Mutations in a minibinder against the HigA family antidote protein

The binder covered a mostly helical surface of the HigA family addiction module antidote protein from Pseudomonadota: a hydrophobic patch of leucines, isoleucines and aromatic residues, bordered by charged side chains and exposed backbone. All structures and outcomes described here were computed from a structural model and, however plausible, have not been verified by measurement.

Target sequence: MAGGPSACPATPASQNRLARAMCVPPRRINEIVHGQRAITADTALRLAHVLGTSAQFWLGLQADYDLEQARQVDMGGMVKLTG

Starting minibinder, 72 residues: MKKKYRKEIEKLLKKAVKKNPELKKPAKEFLEAMSKGEIKEKGKKVFEALMILGDPIIEKAFKIIFKLLSAQ

In silico complex, binder last:
């Protein structure tokens, strides 16, 4: 049984209108903005719906961000598959 | 990298400009900064203009976009 939509309307109007439009807790959006939470597939789909973008746009941004954060890995010690 | 996001970012900027025509110049400047790879330095000034004049939902969306792009 659905638990009701009460989480949707509880968002403070001026600060978290995006969270309200997406029906997610404002903490999710705030954490994404501050880099404390990654955009998941669920979040990407909701962003795409509200904003009229593709979900792939948001996931791509997150993936490229994640790759940039991880690029400190030293590649010199790894085996490259030669073809 | 920035090229693959341009189409969607343009779409969002057009929605913002439709709601507030005063955003036309800041939106154009944002797209130019993206093309030149200058988001980290010039994008903040343009982003702040978008925040002052923009829709709250679009503003928050651009906070996310700027955060993710400025690390690249």
């Amino acid at each position: 049984m659905a638990g009701g939509p009460s989480a949707c309307p509880a968002t403070p109007a001026s600060q978290n209108r995006l969270a309200r439009a997406m029906c997610v807790p404002p903490r999710r959006i705030n954490e994404i903005v501050h880099g404390q939470r990654a955009i998941t597939a669920d979040t990407a789909l909701r962003l795409a719906h509200v904003l009229g973008t593709s979900a792939q746009f948001w996931l791509g941004l997150q993936a490229d961000y994640d790759l940039e954060q991880a690029r400190q890995v030293d590649m010199g010690g790894m085996v490259k598959l030669t073809g | 990298m920035k090229k693959k996001y341009r189409k969607e970012i343009e779409k969002l900027l057009k929605k913002a400009v439709k709601k507030n025509p005063e955003l036309k110049k800041p939106a154009k400047e944002f797209l130019e900064a993206m093309s030149k790879g200058e988001i980290k330095e010039k994008g903040k000034k343009v982003f702040e203009a978008l925040m002052i004049l923009g829709d709250p939902i679009i503003e928050k969306a651009f906070k996310i976009i700027f955060k993710l792009l400025s690390a690249q």

Two binder helices formed most of the interface. On helix 1, Y5, I9 and L12 lay across target L51, T53, F57, G60 and L61, while binder K4, E8, K11 and K15 made polar contacts alongside. On helix 4, P56 and I57 sat by target R17, binder A61, I64 and I65 met the patch around target L51, F57 and W58, and binder L68 reached target L61 and Y65. Every mutation was in the binder, and each mutant was built on the current lead, initially the starting design.

1. E59S scored above the starting design. Neither the glutamate nor the serine at this helix 4 position kept a steady contact with the target, so the contacts do not explain the gain. The mutation removed a negative charge and was carried forward in the current lead.

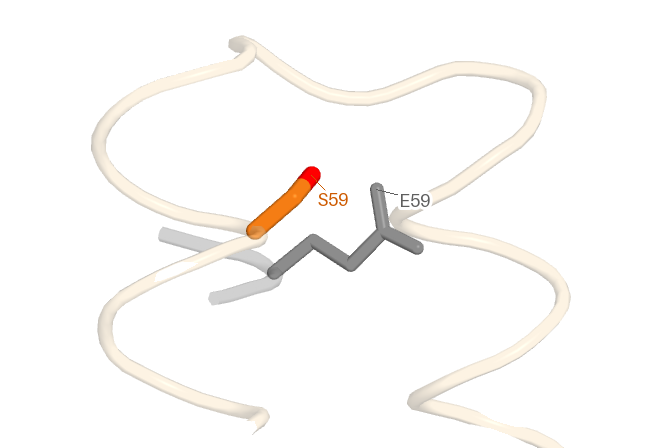
E59S is shown with no target residue near enough to draw; in close-ups the old side chain is gray, the new one orange and target residues blue. Each close-up shows one of several predicted models, with close polar atoms joined by dashes; the discussion ignores those that don't recur across predictions.

2. P56M+A71R was strongly disfavored by the calculation. The proline had rested on target R17 and the alanine on target Y65, at opposite ends of helix 4. With both lengthened, the model could not place the binder reliably. Crowding or the loss of proline's backbone restraint may have contributed, but neither mutation was tested alone.

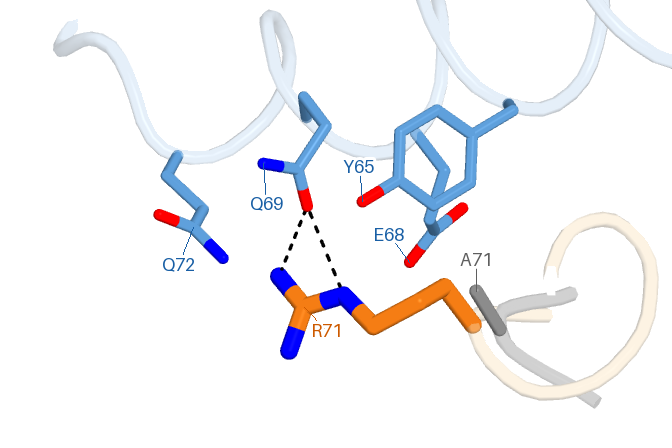
A71R is shown with target Y65, E68, Q69 and Q72.

3. Y5N left predicted affinity about unchanged. The tyrosine had lain against target F57, G60 and L61, with hydrogen bonds to the G60 and L61 backbone and to D64. Asparagine kept only the F57 contact, and the salt bridge from binder K4 to target D64 also disappeared. These interactions apparently mattered less than their extent suggested. The current lead kept Y5.

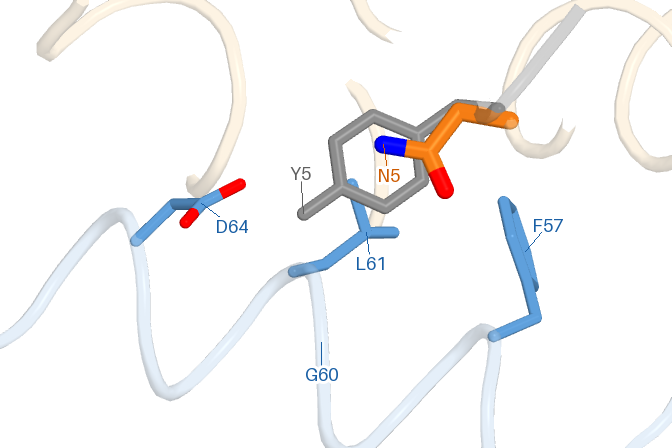
Y5N is shown with target F57, G60, L61 and D64.

4. For I57F, the predicted effect was strongly negative. The isoleucine had touched target R17 and L18, and the phenylalanine retained both while extending to target A21. The wider contact did not amount to a better fit, possibly because a rigid aromatic ring suited this spot less well than a branched aliphatic chain. The mutation was dropped.

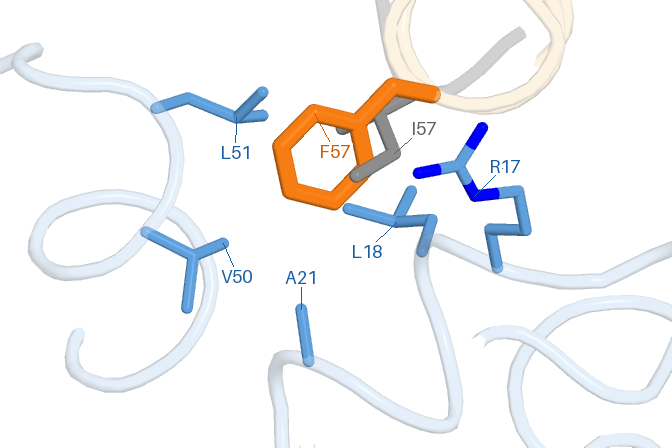
I57F is shown beside target R17, L18, A21, V50 and L51.

5. K15R+P56Y scored far below the current lead. Arginine preserved the lysine's hydrogen bond to the backbone of target L51. Tyrosine spread beyond the proline's contact with target R17 onto Q15 and N16, bonding to the Q15 backbone. Meanwhile binder L12 lost target L51, and binder K60 lost target I29. The large ring may have shifted the binder, although this pair did not isolate its effect.

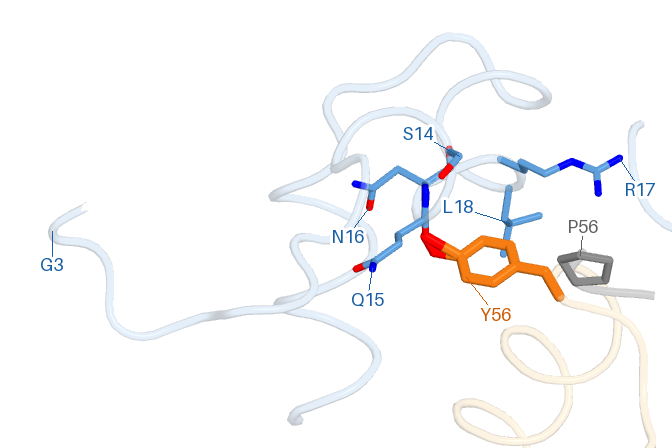
P56Y is shown with target residues including Q15, N16 and R17.

6. Y5F+L69D was predicted to bind much worse, and no dependable arrangement of the complex emerged. Phenylalanine removed the hydroxyl from a tyrosine that had bonded to target D64, while aspartate replaced a leucine lying on target L61. Since Y5N had been tolerated, a charge beside that hydrophobic residue was the likelier cause, though this remained an inference.

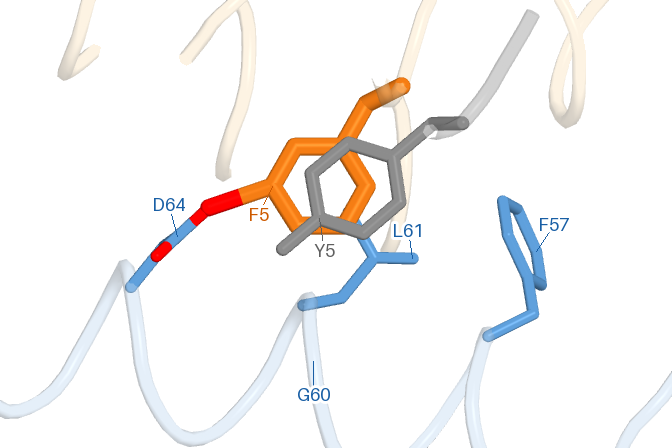
Y5F is shown against target F57, G60, L61 and D64.

7. The predicted effect of E8N+K11Q was roughly neutral. Asparagine still touched target T53 and F57 and bonded to the S54 backbone, but lacked the glutamate's additional bond to S54. Glutamine only grazed target G52, whose backbone the lysine had bonded. The missing hydrogen bonds seemed dispensable, perhaps because water competes for such groups. Neither mutation was kept.

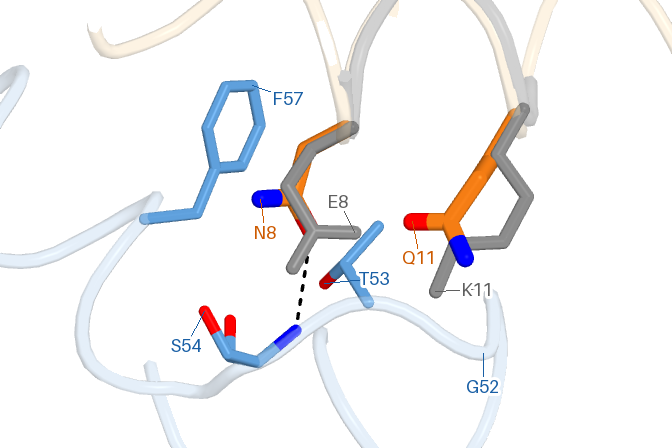
E8N+K11Q is shown with target G52, T53, S54 and F57.

8. With P56F, predicted affinity decreased sharply. The ring kept the proline's contact with target R17 and added target S14, but binder K60 again came away from target I29, as in the tyrosine mutant. Replacing P56 was thus enough to cause a large loss. The results with methionine, tyrosine and phenylalanine all fitted a need for a compact residue here, or for proline's constrained backbone.

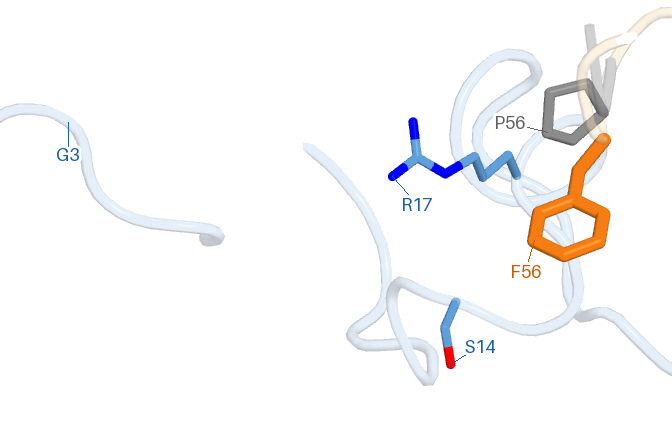
P56F is shown near target G3, S14 and R17.

9. K60G+L68Y was favored by the calculation and became the current lead. Tyrosine kept the leucine's contacts with target L61 and Y65, reached I39 and Q62, and hydrogen-bonded to Q62. Glycine gave up the lysine's packing against target L18 and I29, merely brushing S14 and L18. Elsewhere binder I57 gained target A21, binder A61 gained target W58, and binder K63 bonded to target Q15, while binder L69 loosened from target L61. A ring with a polar tip plausibly suited this mixed surface, and glycine may have let the helix settle closer, but their contributions could not be separated.

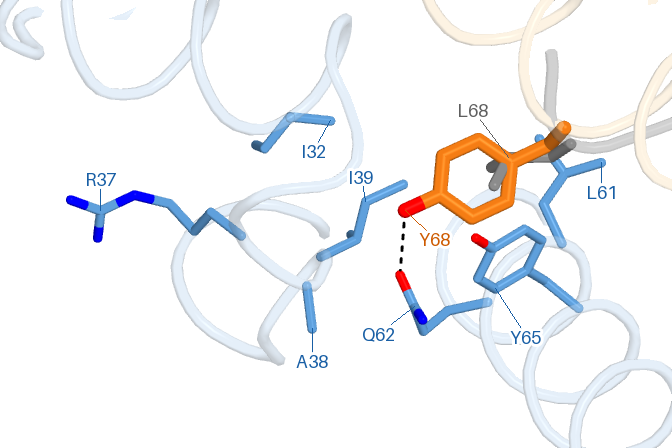
L68Y is shown among target residues including I39, L61, Q62 and Y65.

10. A61M had a large negative predicted effect. Methionine touched the same target residues as alanine, L51 and W58, while binder I64 lost its contact with target L47. The alanine probably already filled the available space, so that a longer side chain propped helix 4 away from the surface. The current lead kept A61.

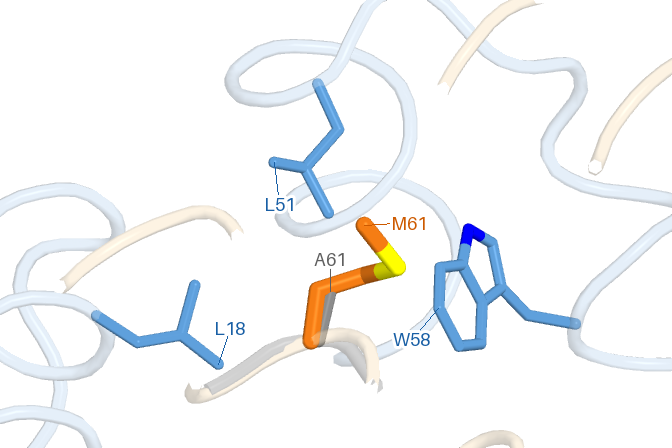
A61M is shown with target L18, L51 and W58.

11. L12N scored below the current lead and was discarded. Leucine had nestled against target L51 and T53, whereas asparagine hardly reached either. The shorter, polar amide was presumably a poor substitute for nonpolar cover over this part of the patch.

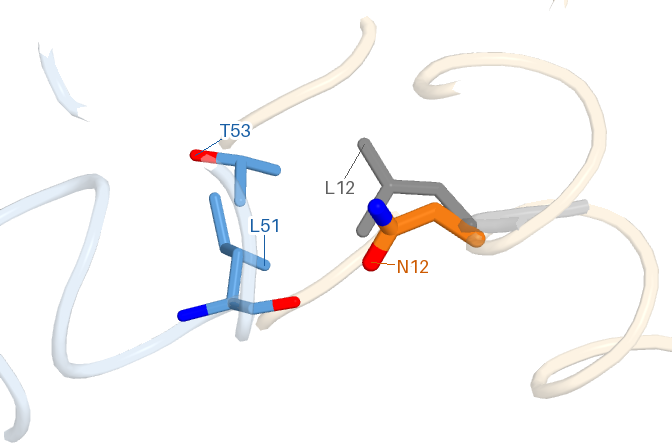
L12N is shown beside target L51 and T53.

12. K63T made no appreciable difference to predicted affinity. The lysine had lain along target Q15 and hydrogen-bonded to it, while threonine leaned on target V33 instead. Either the bond was worth little or the new nonpolar contact compensated for it. The mutation was not carried forward.

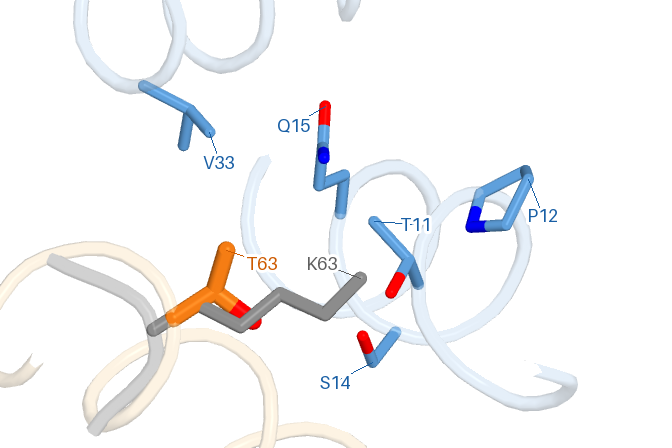
K63T is shown with target residues including Q15 and V33.

13. L12V+L69F scored about level with the current lead. Valine held on to target L51 but not T53, and phenylalanine made fuller contact with target L61 than leucine had. Hydrogen bonds from binder E8, K11 and K15 to target S54, G52 and L51, respectively, were lost. A smaller hydrophobic residue at binder position 12 appeared tolerable, though gains and losses may have cancelled. The pair was not retained.

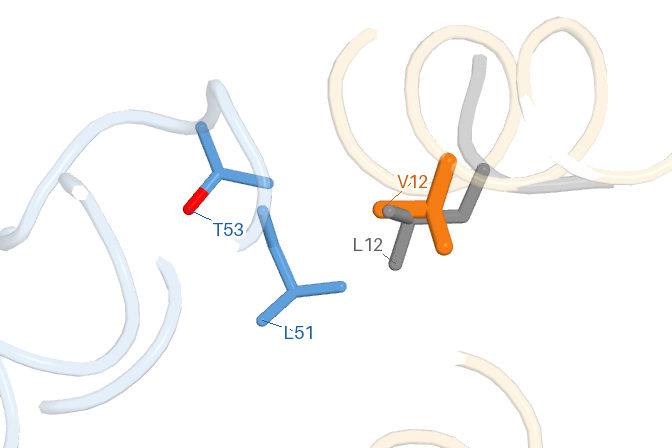
L12V is shown next to target L51 and T53.

14. I65E+Y68I was heavily disfavored by the calculation, which found no trustworthy binding geometry. Binder I65 had sat on target F57 and W58, and binder Y68 had spanned target I39, L61, Q62 and Y65. Burying a carboxylate against aromatic rings would be costly, and isoleucine could not reproduce the tyrosine's reach or its bond to target Q62. Either change could have been responsible.

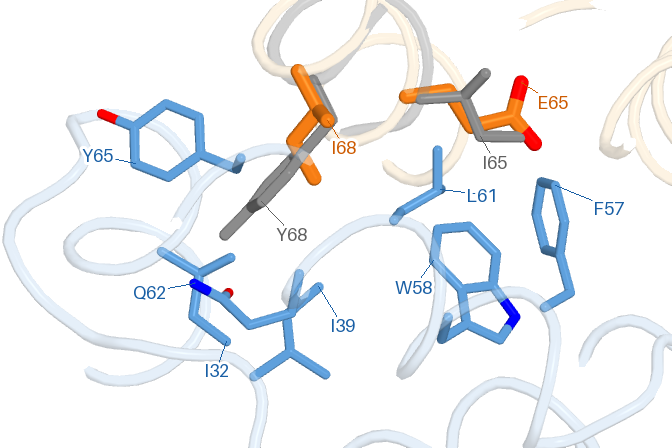
I65E+Y68I is shown with target residues including F57, W58, Q62 and Y65.

15. For I9F+A61L, predicted affinity decreased greatly, and the binder's placement became uncertain. Previously binder I9 had touched target F57, and binder A61 had fitted against target L51 and W58. Both replacements were hydrophobic but larger, which suggested crowding. That reading agreed with A61M, while the effect of I9F alone remained unknown.

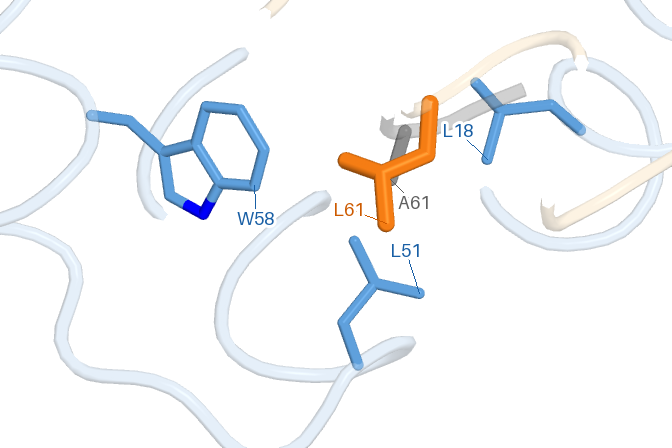
A61L is shown against target L18, L51 and W58.

16. K63D+I64Y was predicted to bind far worse, with a complex too uncertain for new contacts to be read. The lysine had bonded to target Q15, and the isoleucine had been tucked against target I32, L47 and W58. Given the tolerance of K63T, forcing tyrosine into that hydrophobic site seemed the more probable problem, but the charge reversal could not be excluded.

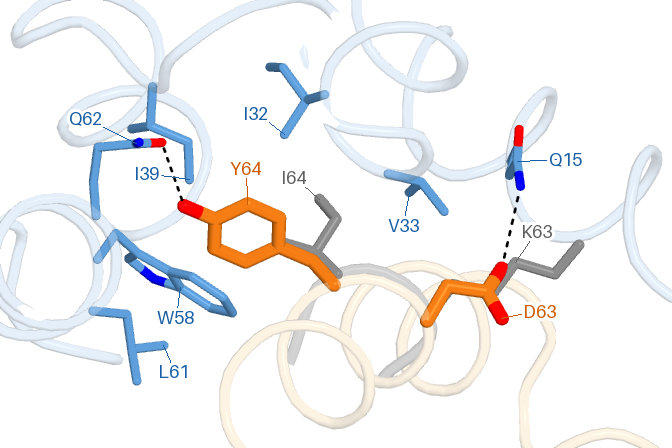
K63D+I64Y is shown with target residues including Q15, I32, V33 and W58.

17. With M34D+K63H, predicted affinity increased, and both mutations entered the current lead. Histidine exchanged the lysine's bond to target Q15 for packing against target V33. Binder position 34, in a loop, had no stable target contact before or after. Binder K2 gained a salt bridge to target D64, and binder L69 regained target L61. In return, binder Y5 lost its bond to the target L61 backbone, and binder L12 and A61 lost target T53 and W58, respectively. Threonine had also reached target V33 without benefit, so the contacts did not clearly explain the gain or assign it to either mutation.

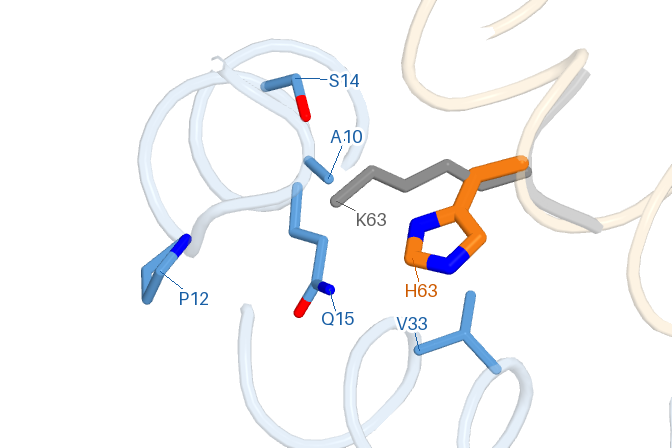
K63H is shown with target A10, P12, S14, Q15 and V33.

18. I65L was neither clearly favored nor disfavored by the calculation. Leucine covered target F57 and W58 as isoleucine had. Binder A61 regained target W58, while hydrogen bonds from binder E8 to target S54 and from binder K15 to the target L51 backbone were lost. The site apparently accepted either aliphatic shape, and the current lead kept I65.

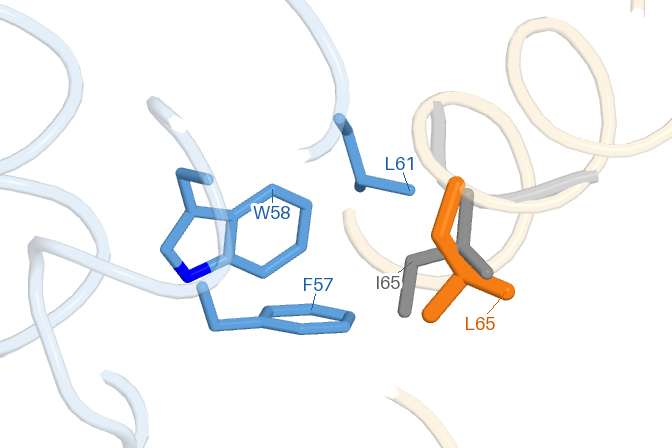
I65L is shown beside target F57, W58 and L61.

The best design overall was mutant 17, which carried M34D+E59S+K60G+K63H+L68Y. It was predicted to bind far better than the starting design, and its interface was modelled with confidence.

Final sequence: MKKKYRKEIEKLLKKAVKKNPELKKPAKEFLEADSKGEIKEKGKKVFEALMILGDPIISGAFHIIFKYLSAQ

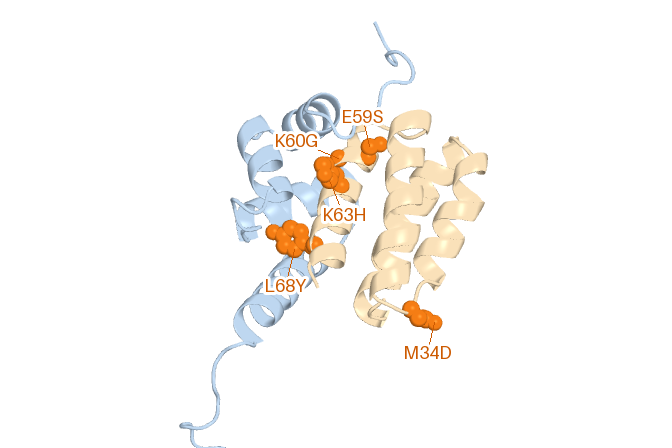
The whole final complex is shown with the target pale blue, the binder pale orange and the side chains that differ from the start as orange spheres.

Against this target, the predictions favored a closely fitted hydrophobic face on binder helix 4. That meant medium-sized aliphatic residues at position 57 against target R17, L18 and A21, at position 64 against target I32 and W58, and at position 65 against target F57 and W58, where leucine served about as well as isoleucine. Binder positions 56 and 61 did best as the compact proline and alanine. Tyrosine at binder position 68, packing broadly and bonding to target Q62, was favored together with glycine at 60. Serine at 59 and the pairing of aspartate at 34 with histidine at 63 were also favored, for less evident reasons.

On helix 1, the predictions favored a nonpolar residue at position 12 over target L51, whereas the hydrogen bonding of binder Y5, E8 and K11 could be reduced with little effect. The clearest changes to avoid were aromatic rings at binder positions 56 and 57, extra bulk at 61 and a short polar residue at 12. Evidence from paired mutations also argued, less directly, against tyrosine at 64 and acidic residues at 65 or 69. Touching more of the target did not by itself raise predicted affinity, and matching each side chain's size and polarity to its site appeared to matter more.